# Fitting a minibinder to the oily surface of an SRPBCC domain

A site rich in phenylalanine and leucine poses an awkward chemical problem. Burying such side chains away from water is favorable, but they offer few directional interactions to hold a partner in one orientation. Our site spreads them over helices and loops, alongside a few polar groups.

The target is a bacterial ligand-binding SRPBCC domain-containing protein: MKLQIDTRVSSSVSQVAAGFQSDLFQALAPPFPRIKLLKFDGNKVGDIVSLELNFLVFKQRWTSKIVHFEEREDLFSFIDIGTELPFFLKSWQHRHHIYQESDNSTIISDQIQFTAPFGLSFLLWPALYLQFLYRKPVYKRIFNKNR

The starting design is a 66-residue minibinder: DPDDWFDPRERRRRARNADDDAAQARSLKRNLRRLLRIAIRAARSGGGNSKIARVLIVVALMLRNL

A model of the two together, with the target as the first chain:
């Protein structure tokens, strides 16, 4: 199942790319479940990001591996795939796609492919959509300061 | 190709309709919570698959805290 969330910001592609560090990742975390960053190598091919998800009464692990990276003057893009996933996901792929829209605007595109067990992808889709809408005001707060 | 996921028409639509997106998100959250309550009751009362009920409960918990 596919999900895409686009956010327009006024910073350049290079400014947005420079901001893609562990601090941004922590700022993007949803309020629930509680997320602990176990490992953050970066966004280059072979890099690992590992999380602990705390649902209060139990914990799950989420591990992703970077499998694609591309950077140009007008584009910053990388793909992670889930190598270890919580029990409510069977597959996960997340493209982070940052590109120049115009001279004064950049689009941050979160492009997700996932599946859920037991044919439940259609219920998980709107829950993930709502979770990823949280990213939009965070991106704008960080990358719209110097219009 | 990863770039095939990018749709210019979808981008323009989303940029113009930010306030509509917020209203749709509130309505979607309400409707999804109702559906999940019904689905959880059905999964439990049918003597059914507890693994399905666990997935539904996690989804409901994620929505409750948004």

Every structure and binding outcome here is computed, not measured. Each trial mutates the current lead, the best design so far, and is compared with it. All mutations are in the binder, and the target's residues are labelled as such. At the outset, the binder has no reliably predicted placement on the target.

## Helices 2 and 3 and the aromatic side chains

Problem: If the R54I variant were built, would it bind the target better than the starting design?

Solution: Probably not; it is predicted to fall short. The mutation swaps a long, charged side chain on helix 3 for a branched, oily one. Neither version settles into a trustworthy pose, so contacts cannot explain the loss. R54 stays.

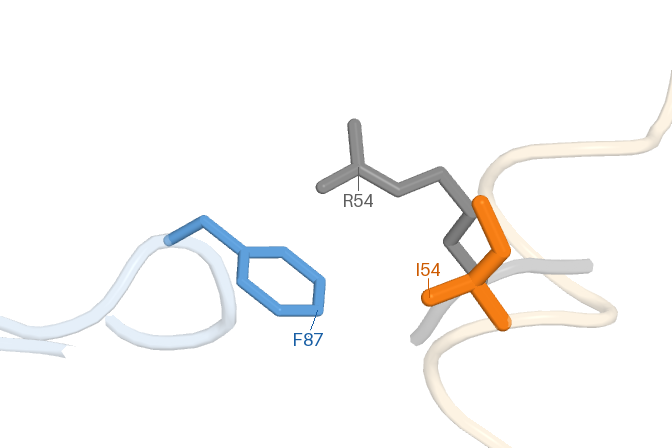
R54I is shown with target F87, with the old side chain in gray, the new one in orange and target residues in blue, as in all the close-ups. Throughout, dashed lines are the polar contacts of just the one model drawn; the description keeps to bonds found in a majority of the models.

Problem: After Q24E, how well does this binder bind?

Solution: Better than before, by prediction. The binder now has a defined placement, in which E24 on helix 2 lies against target Y129 and hydrogen-bonds to it. A carboxylate is a good acceptor for a tyrosine hydroxyl, which may help orient the helix. This becomes the current lead.

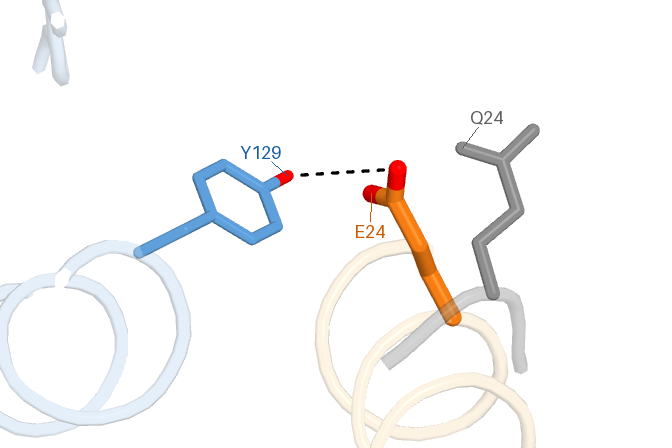
Q24E is shown with target Y129.

Problem: How does V55I affect affinity for the target?

Solution: Predicted affinity increases. On helix 3, both valine and isoleucine nestle among target F87, F88, F118 and L120. The extra carbon plausibly fills this oily hollow better. Elsewhere, E24 stops packing against target Y129 and L56 leaves target L120, but the mutation is kept.

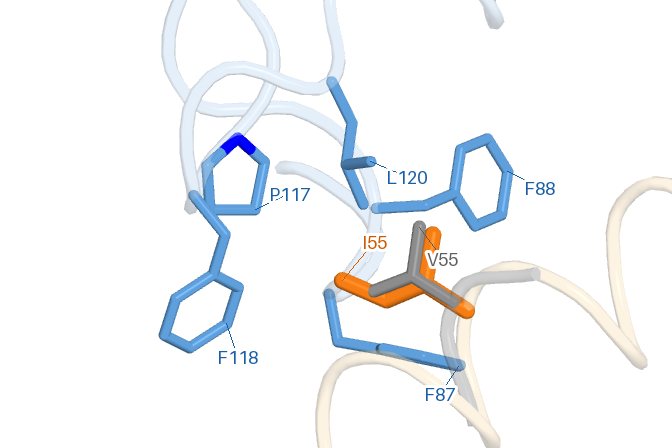
V55I is shown with target F87, F88, P117, F118 and L120.

Problem: Quick check on K29M: gain, loss, or wash?

Solution: A large predicted loss. K29 on helix 2 only grazes target L130 and Y134, whereas methionine rests against L130. Binder W5 also reaches target Q4, and the backbone of M62 hydrogen-bonds to target Q131. These additions look helpful and leave the drop unexplained. The lead keeps K29.

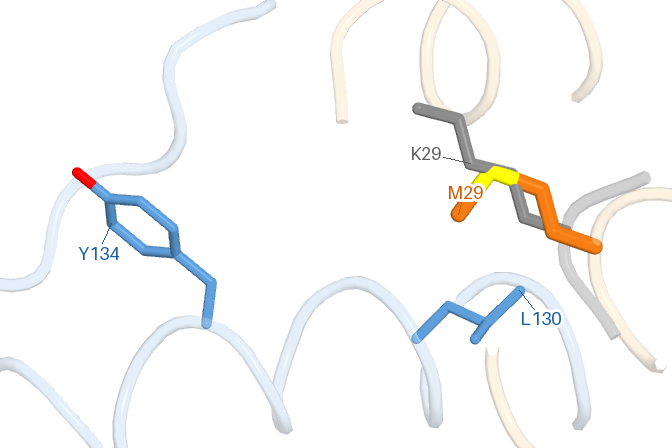
K29M is shown with target L130 and Y134.

Problem: Briefly, what does K51I do to binding?

Solution: Essentially nothing, by prediction. K51 on helix 3 already leans on target F118, and isoleucine keeps that contact while adding target F87. Lysine's hydrocarbon stem may supply all the packing this position needs. The lead is unchanged.

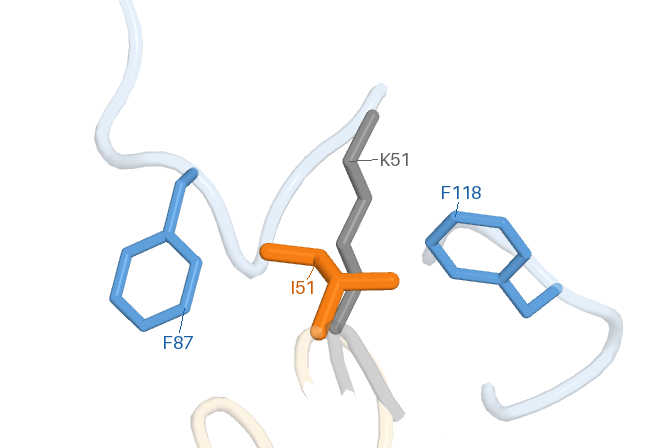
K51I is shown with target F87 and F118.

Problem: Would the I52F variant beat the current lead at binding the target?

Solution: Probably not; it is predicted to fall far short. I52 on helix 3 sits against target F118 and L120, and with phenylalanine the binder can no longer be placed reliably. A rigid ring may simply be too large here, however well its chemistry matches the neighbors. I52 stays.

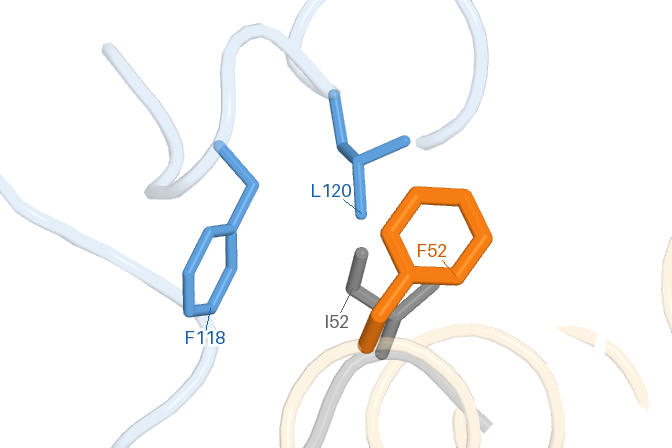
I52F is shown with target F118 and L120.

Problem: How well does the binder bind after L28F/I52R/I55D/L63I?

Solution: Far less well, by prediction, and with no dependable pose. In the lead, L28 meets target P126, Y129 and L130, while L63 meets target A127 and L130. I52 and I55 cover the patch around target F118 and L120. Putting charges into that oily patch is a plausible culprit, but no mutation here is isolated. All are dropped.

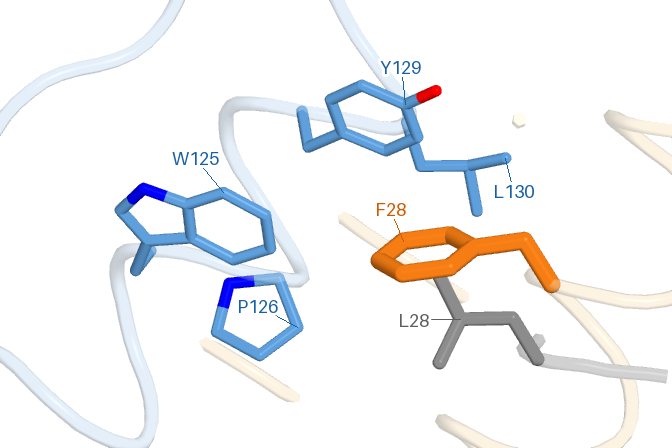
L28F is shown with target W125, P126, Y129 and L130.

Problem: What effect does L28V have on affinity?

Solution: Modelled affinity rises. Valine on helix 2 keeps leucine's partners, target P126, Y129 and L130, and its shorter side chain may let the helices seat more comfortably. E24 again packs against target Y129, A15 reaches target R8, and L35 moves from target L123 to F122. M62 and L63 lose their contacts with target F88 and A127, respectively. V28 joins the lead.

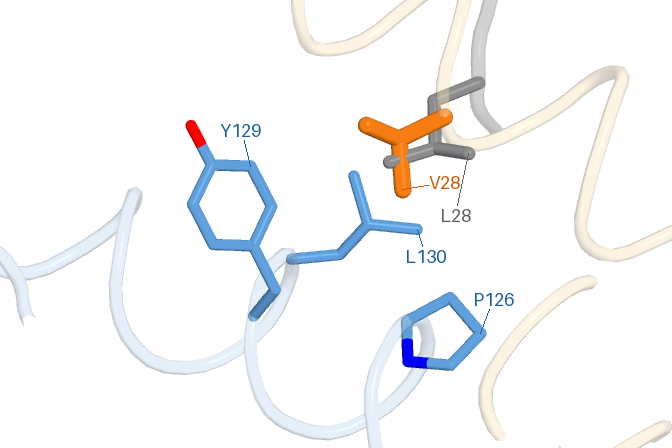
L28V is shown with target P126, Y129 and L130.

Problem: Is A18I/K29L/K51E/I52V a gain, a loss, or a wash?

Solution: A predicted gain. Position 18 on helix 1 has no lasting target contact either way. L29 touches target L130, as K29 does in the lead, and positions 51 and 52 stay against target F118. A15 loses target R8, and L66 loses target Q131.

These contacts do not explain the gain, and no single mutation can claim it. Leucine at 29 appears in a better design although methionine fares badly, so oiliness alone is a poor guide there. The whole set is carried forward.

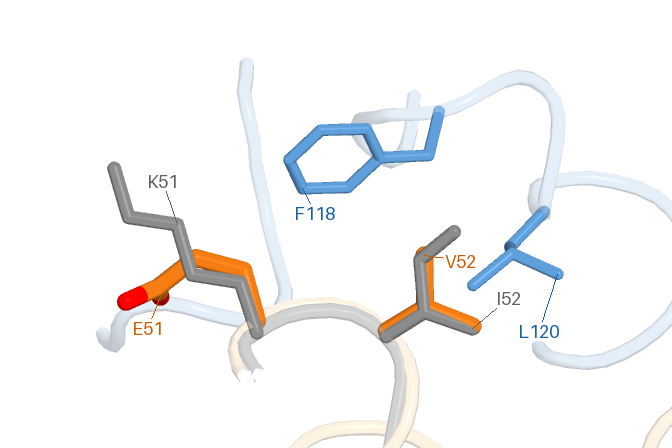
I52V and K51E are shown with target F118 and L120.

## The rim and the outlying positions

Problem: In short, how does D21N/R54P/L61N/M62H affect binding?

Solution: It severely impairs predicted binding, leaving no reliable pose. In the lead, D21 on helix 2 forms a salt bridge with target K136, while R54, L61 and M62 on helix 3 lie against target F87, F32 and F88, respectively. The set removes that acid, makes oily positions polar and puts proline inside a helix. Any of these could hurt, and none is kept.

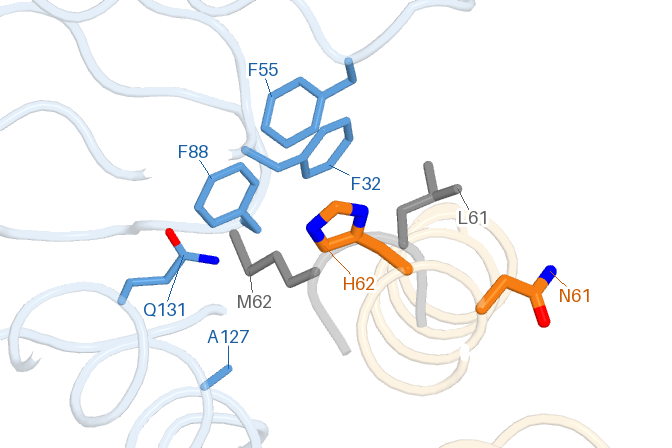
M62H and L61N are shown with target F32, F55, F88, A127 and Q131, with the variant laid onto the earlier design's pose.

Problem: If built, would the S27R variant outdo the current lead at binding?

Solution: Probably not; they are predicted to be about even. Neither serine nor arginine at this helix 2 position holds a target contact. E24 loses its hydrogen bond to target Y129 at no evident cost, suggesting that this bond is not indispensable. S27 stays.

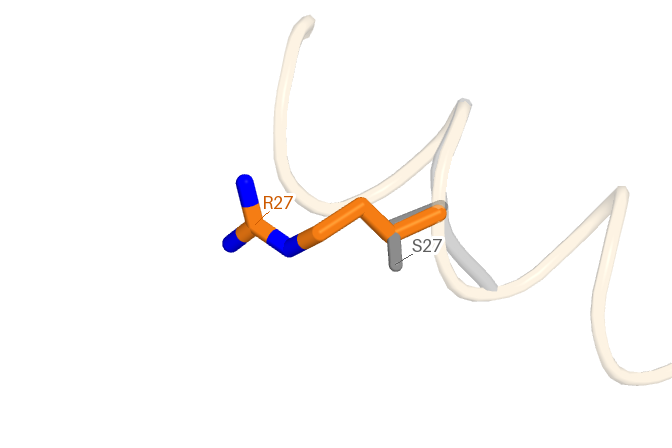
S27R is shown, with no target residue close enough to draw.

Problem: After R14S/E51V/R54L/L56Y, how well does this binder bind?

Solution: The prediction is much weaker binding, with no trustworthy placement. In the lead, R14 on helix 1 has no stable target contact, E51 and R54 lean on target F118 and F87, and L56 just brushes target L123. Making 51 and 54 oily while enlarging 56 might disturb how helix 3 seats, though the effects cannot be separated. The lead stands.

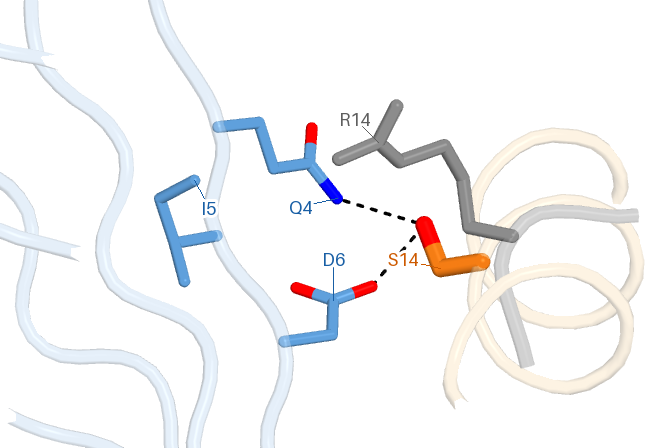
R14S is shown with target Q4, I5 and D6.

Problem: How does affinity respond to I57G?

Solution: There is no discernible predicted effect. Position 57 on helix 3 makes no lasting target contact with either residue, so removing its side chain presumably takes nothing from the interface. Glycine generally destabilizes helices, but no penalty shows here. I57 stays.

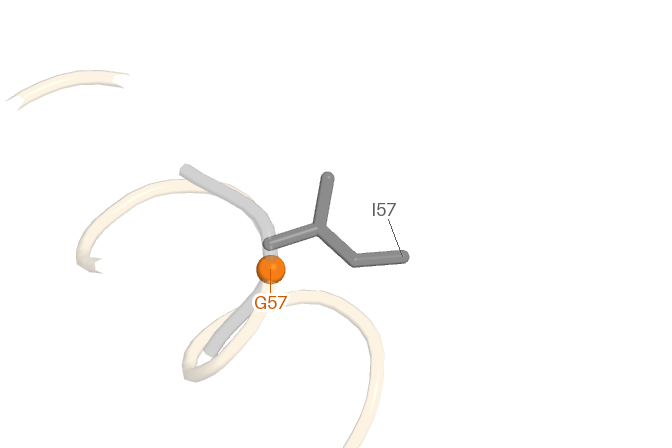
I57G is shown, with no target residue near enough to draw.

Problem: Gain, loss, or wash for L56I?

Solution: A predicted wash. Leucine and isoleucine at this helix 3 position both only skim target L123. They share size and chemistry, and so light a contact probably cannot distinguish their shapes. L56 stays.

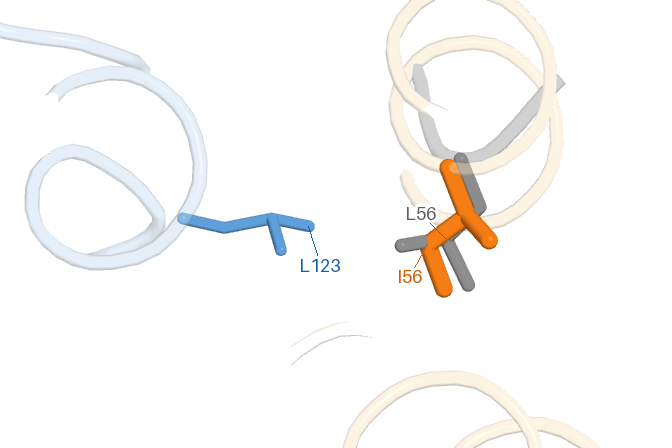
L56I is shown with target L123.

## The binder's loop and its helical faces

Problem: Briefly, what does F6M/A25W/L29F/V52Y mean for binding?

Solution: Predicted binding drops sharply, and the pose becomes uncertain. In the lead, loop residue F6 has no settled target contact, A25 grazes target L130 and L133, L29 rests on target L130, and V52 on target F118. Rings at 25, 29 and 52 could crowd the interface. That would fit the I52F result, although blame cannot be assigned within this set. It is discarded.

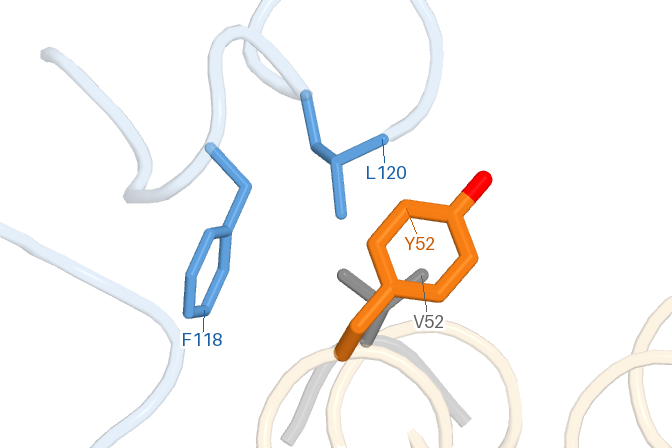
V52Y is shown with target F118 and L120.

Problem: Would the F6K/E24K/E51S/R54E variant bind better than the current lead?

Solution: Probably not; it is predicted to be far weaker and has no dependable pose. F6 holds no target contact in the lead, but E24 packs against and hydrogen-bonds to target Y129, and E51 and R54 touch target F118 and F87. Lysine at 24 cannot accept that bond and may repel target K136. With charges changing at every mutated position, this is only one possible cause. Nothing is kept.

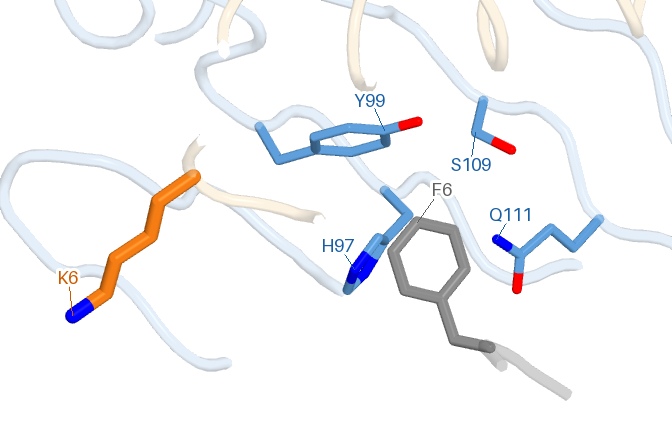
F6K is shown with target H97, Y99, S109 and Q111, with the variant laid onto the earlier design's pose.

Problem: How well does this binder bind after F6K/I18F/L35I/L61F?

Solution: Much less well, by prediction, and the binder shifts on the target. Positions 6 and 18 remain without lasting contacts. L35 on helix 2 packs against target F122, whereas I35 only brushes target L123. Position 61 keeps target F32. V52 and L63 gain target L120 and A127, while I55 and V59 lose target P117 and L123. Reshaping 35 or 61 may push the helices out of register, but neither is tested alone. The lead is unchanged.

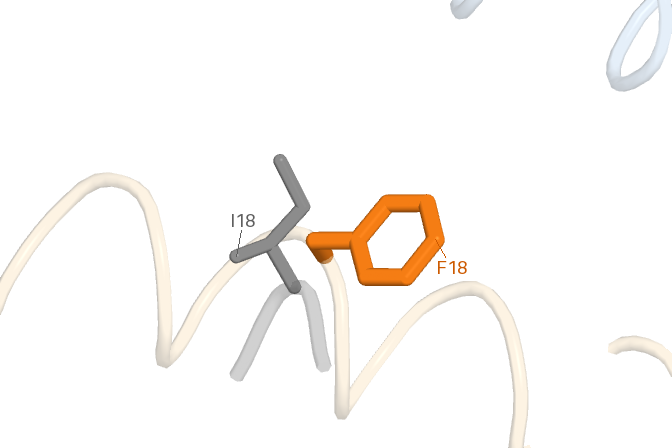
I18F is shown with the old binder laid onto the new pose, and no target residue is close enough to draw.

Problem: What is the effect of L63Y on affinity for the target?

Solution: Predicted affinity falls steeply. L63 on helix 3 has no persistent target contact in the current lead. Tyrosine packs against target A127 and L130, and hydrogen-bonds to the A127 backbone and to Q131. These contacts do not account for the loss, a reminder that touching more of the target need not make a better design. L63 stays.

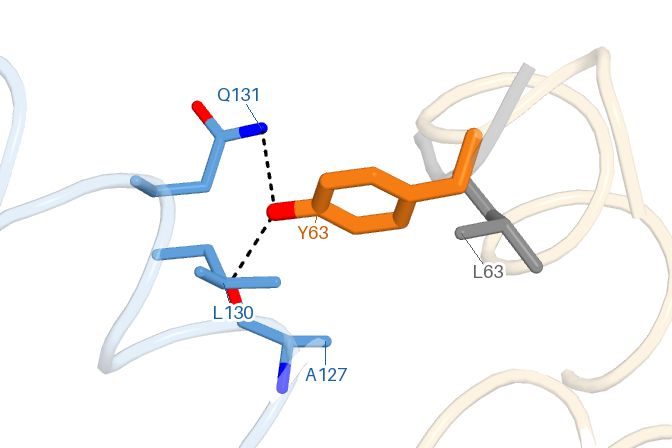
L63Y is shown with target A127, L130 and Q131.

## What this target wants from a binder

The best design overall carries A18I/Q24E/L28V/K29L/K51E/I52V/V55I. It has a confidently modelled interface and is predicted to bind far better than the start.

Its sequence is: DPDDWFDPRERRRRARNIDDDAAEARSVLRNLRRLLRIAIRAARSGGGNSEVARILIVVALMLRNL

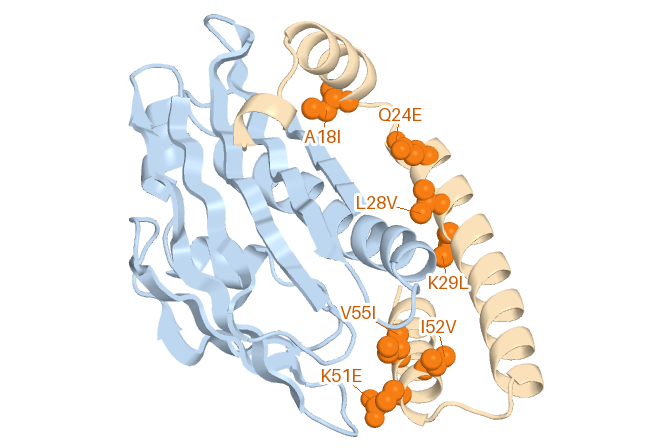
The whole final complex is shown with the target in pale blue, the binder in pale orange and the side chains that differ from the start as orange spheres.

The predictions favor two helices presenting mostly aliphatic side chains of modest size. On helix 3, isoleucine is preferred to valine at 55, among target F87, F88, P117, F118 and L120. V52 meets target F118, V58 meets target F55, F58, F87 and F88, and V59 meets target L123. Farther along, L61 and N65 cover target F32, M62 covers target F88, and loop residue L66 reaches target L130.

On helix 2, valine is preferred to leucine at 28, against target W125, P126, Y129 and L130. Leucines at 29, 32, 35 and 36 extend the oily face along the target's F122 to L130 stretch.

At the rim, the favored design has acids at 21 and 24, paired with target K136 and Y129, though only E24 is supported by an isolated mutation. Position 51 tolerates varied chemistry against target F118. Every variant that replaces R54, which rests on target F87, fares worse, although most carry other mutations too. Positions 27, 56 and 57 are indifferent to the single changes tried.

The predictions argue against a ring at 52, tyrosine at 63 and methionine at 29. Combined mutations also suggest avoiding charges in the oily patch at 52 and 55, proline in helix 3 and added bulk along helix 2. Overall, they favor a close fit over extra size or extra contacts.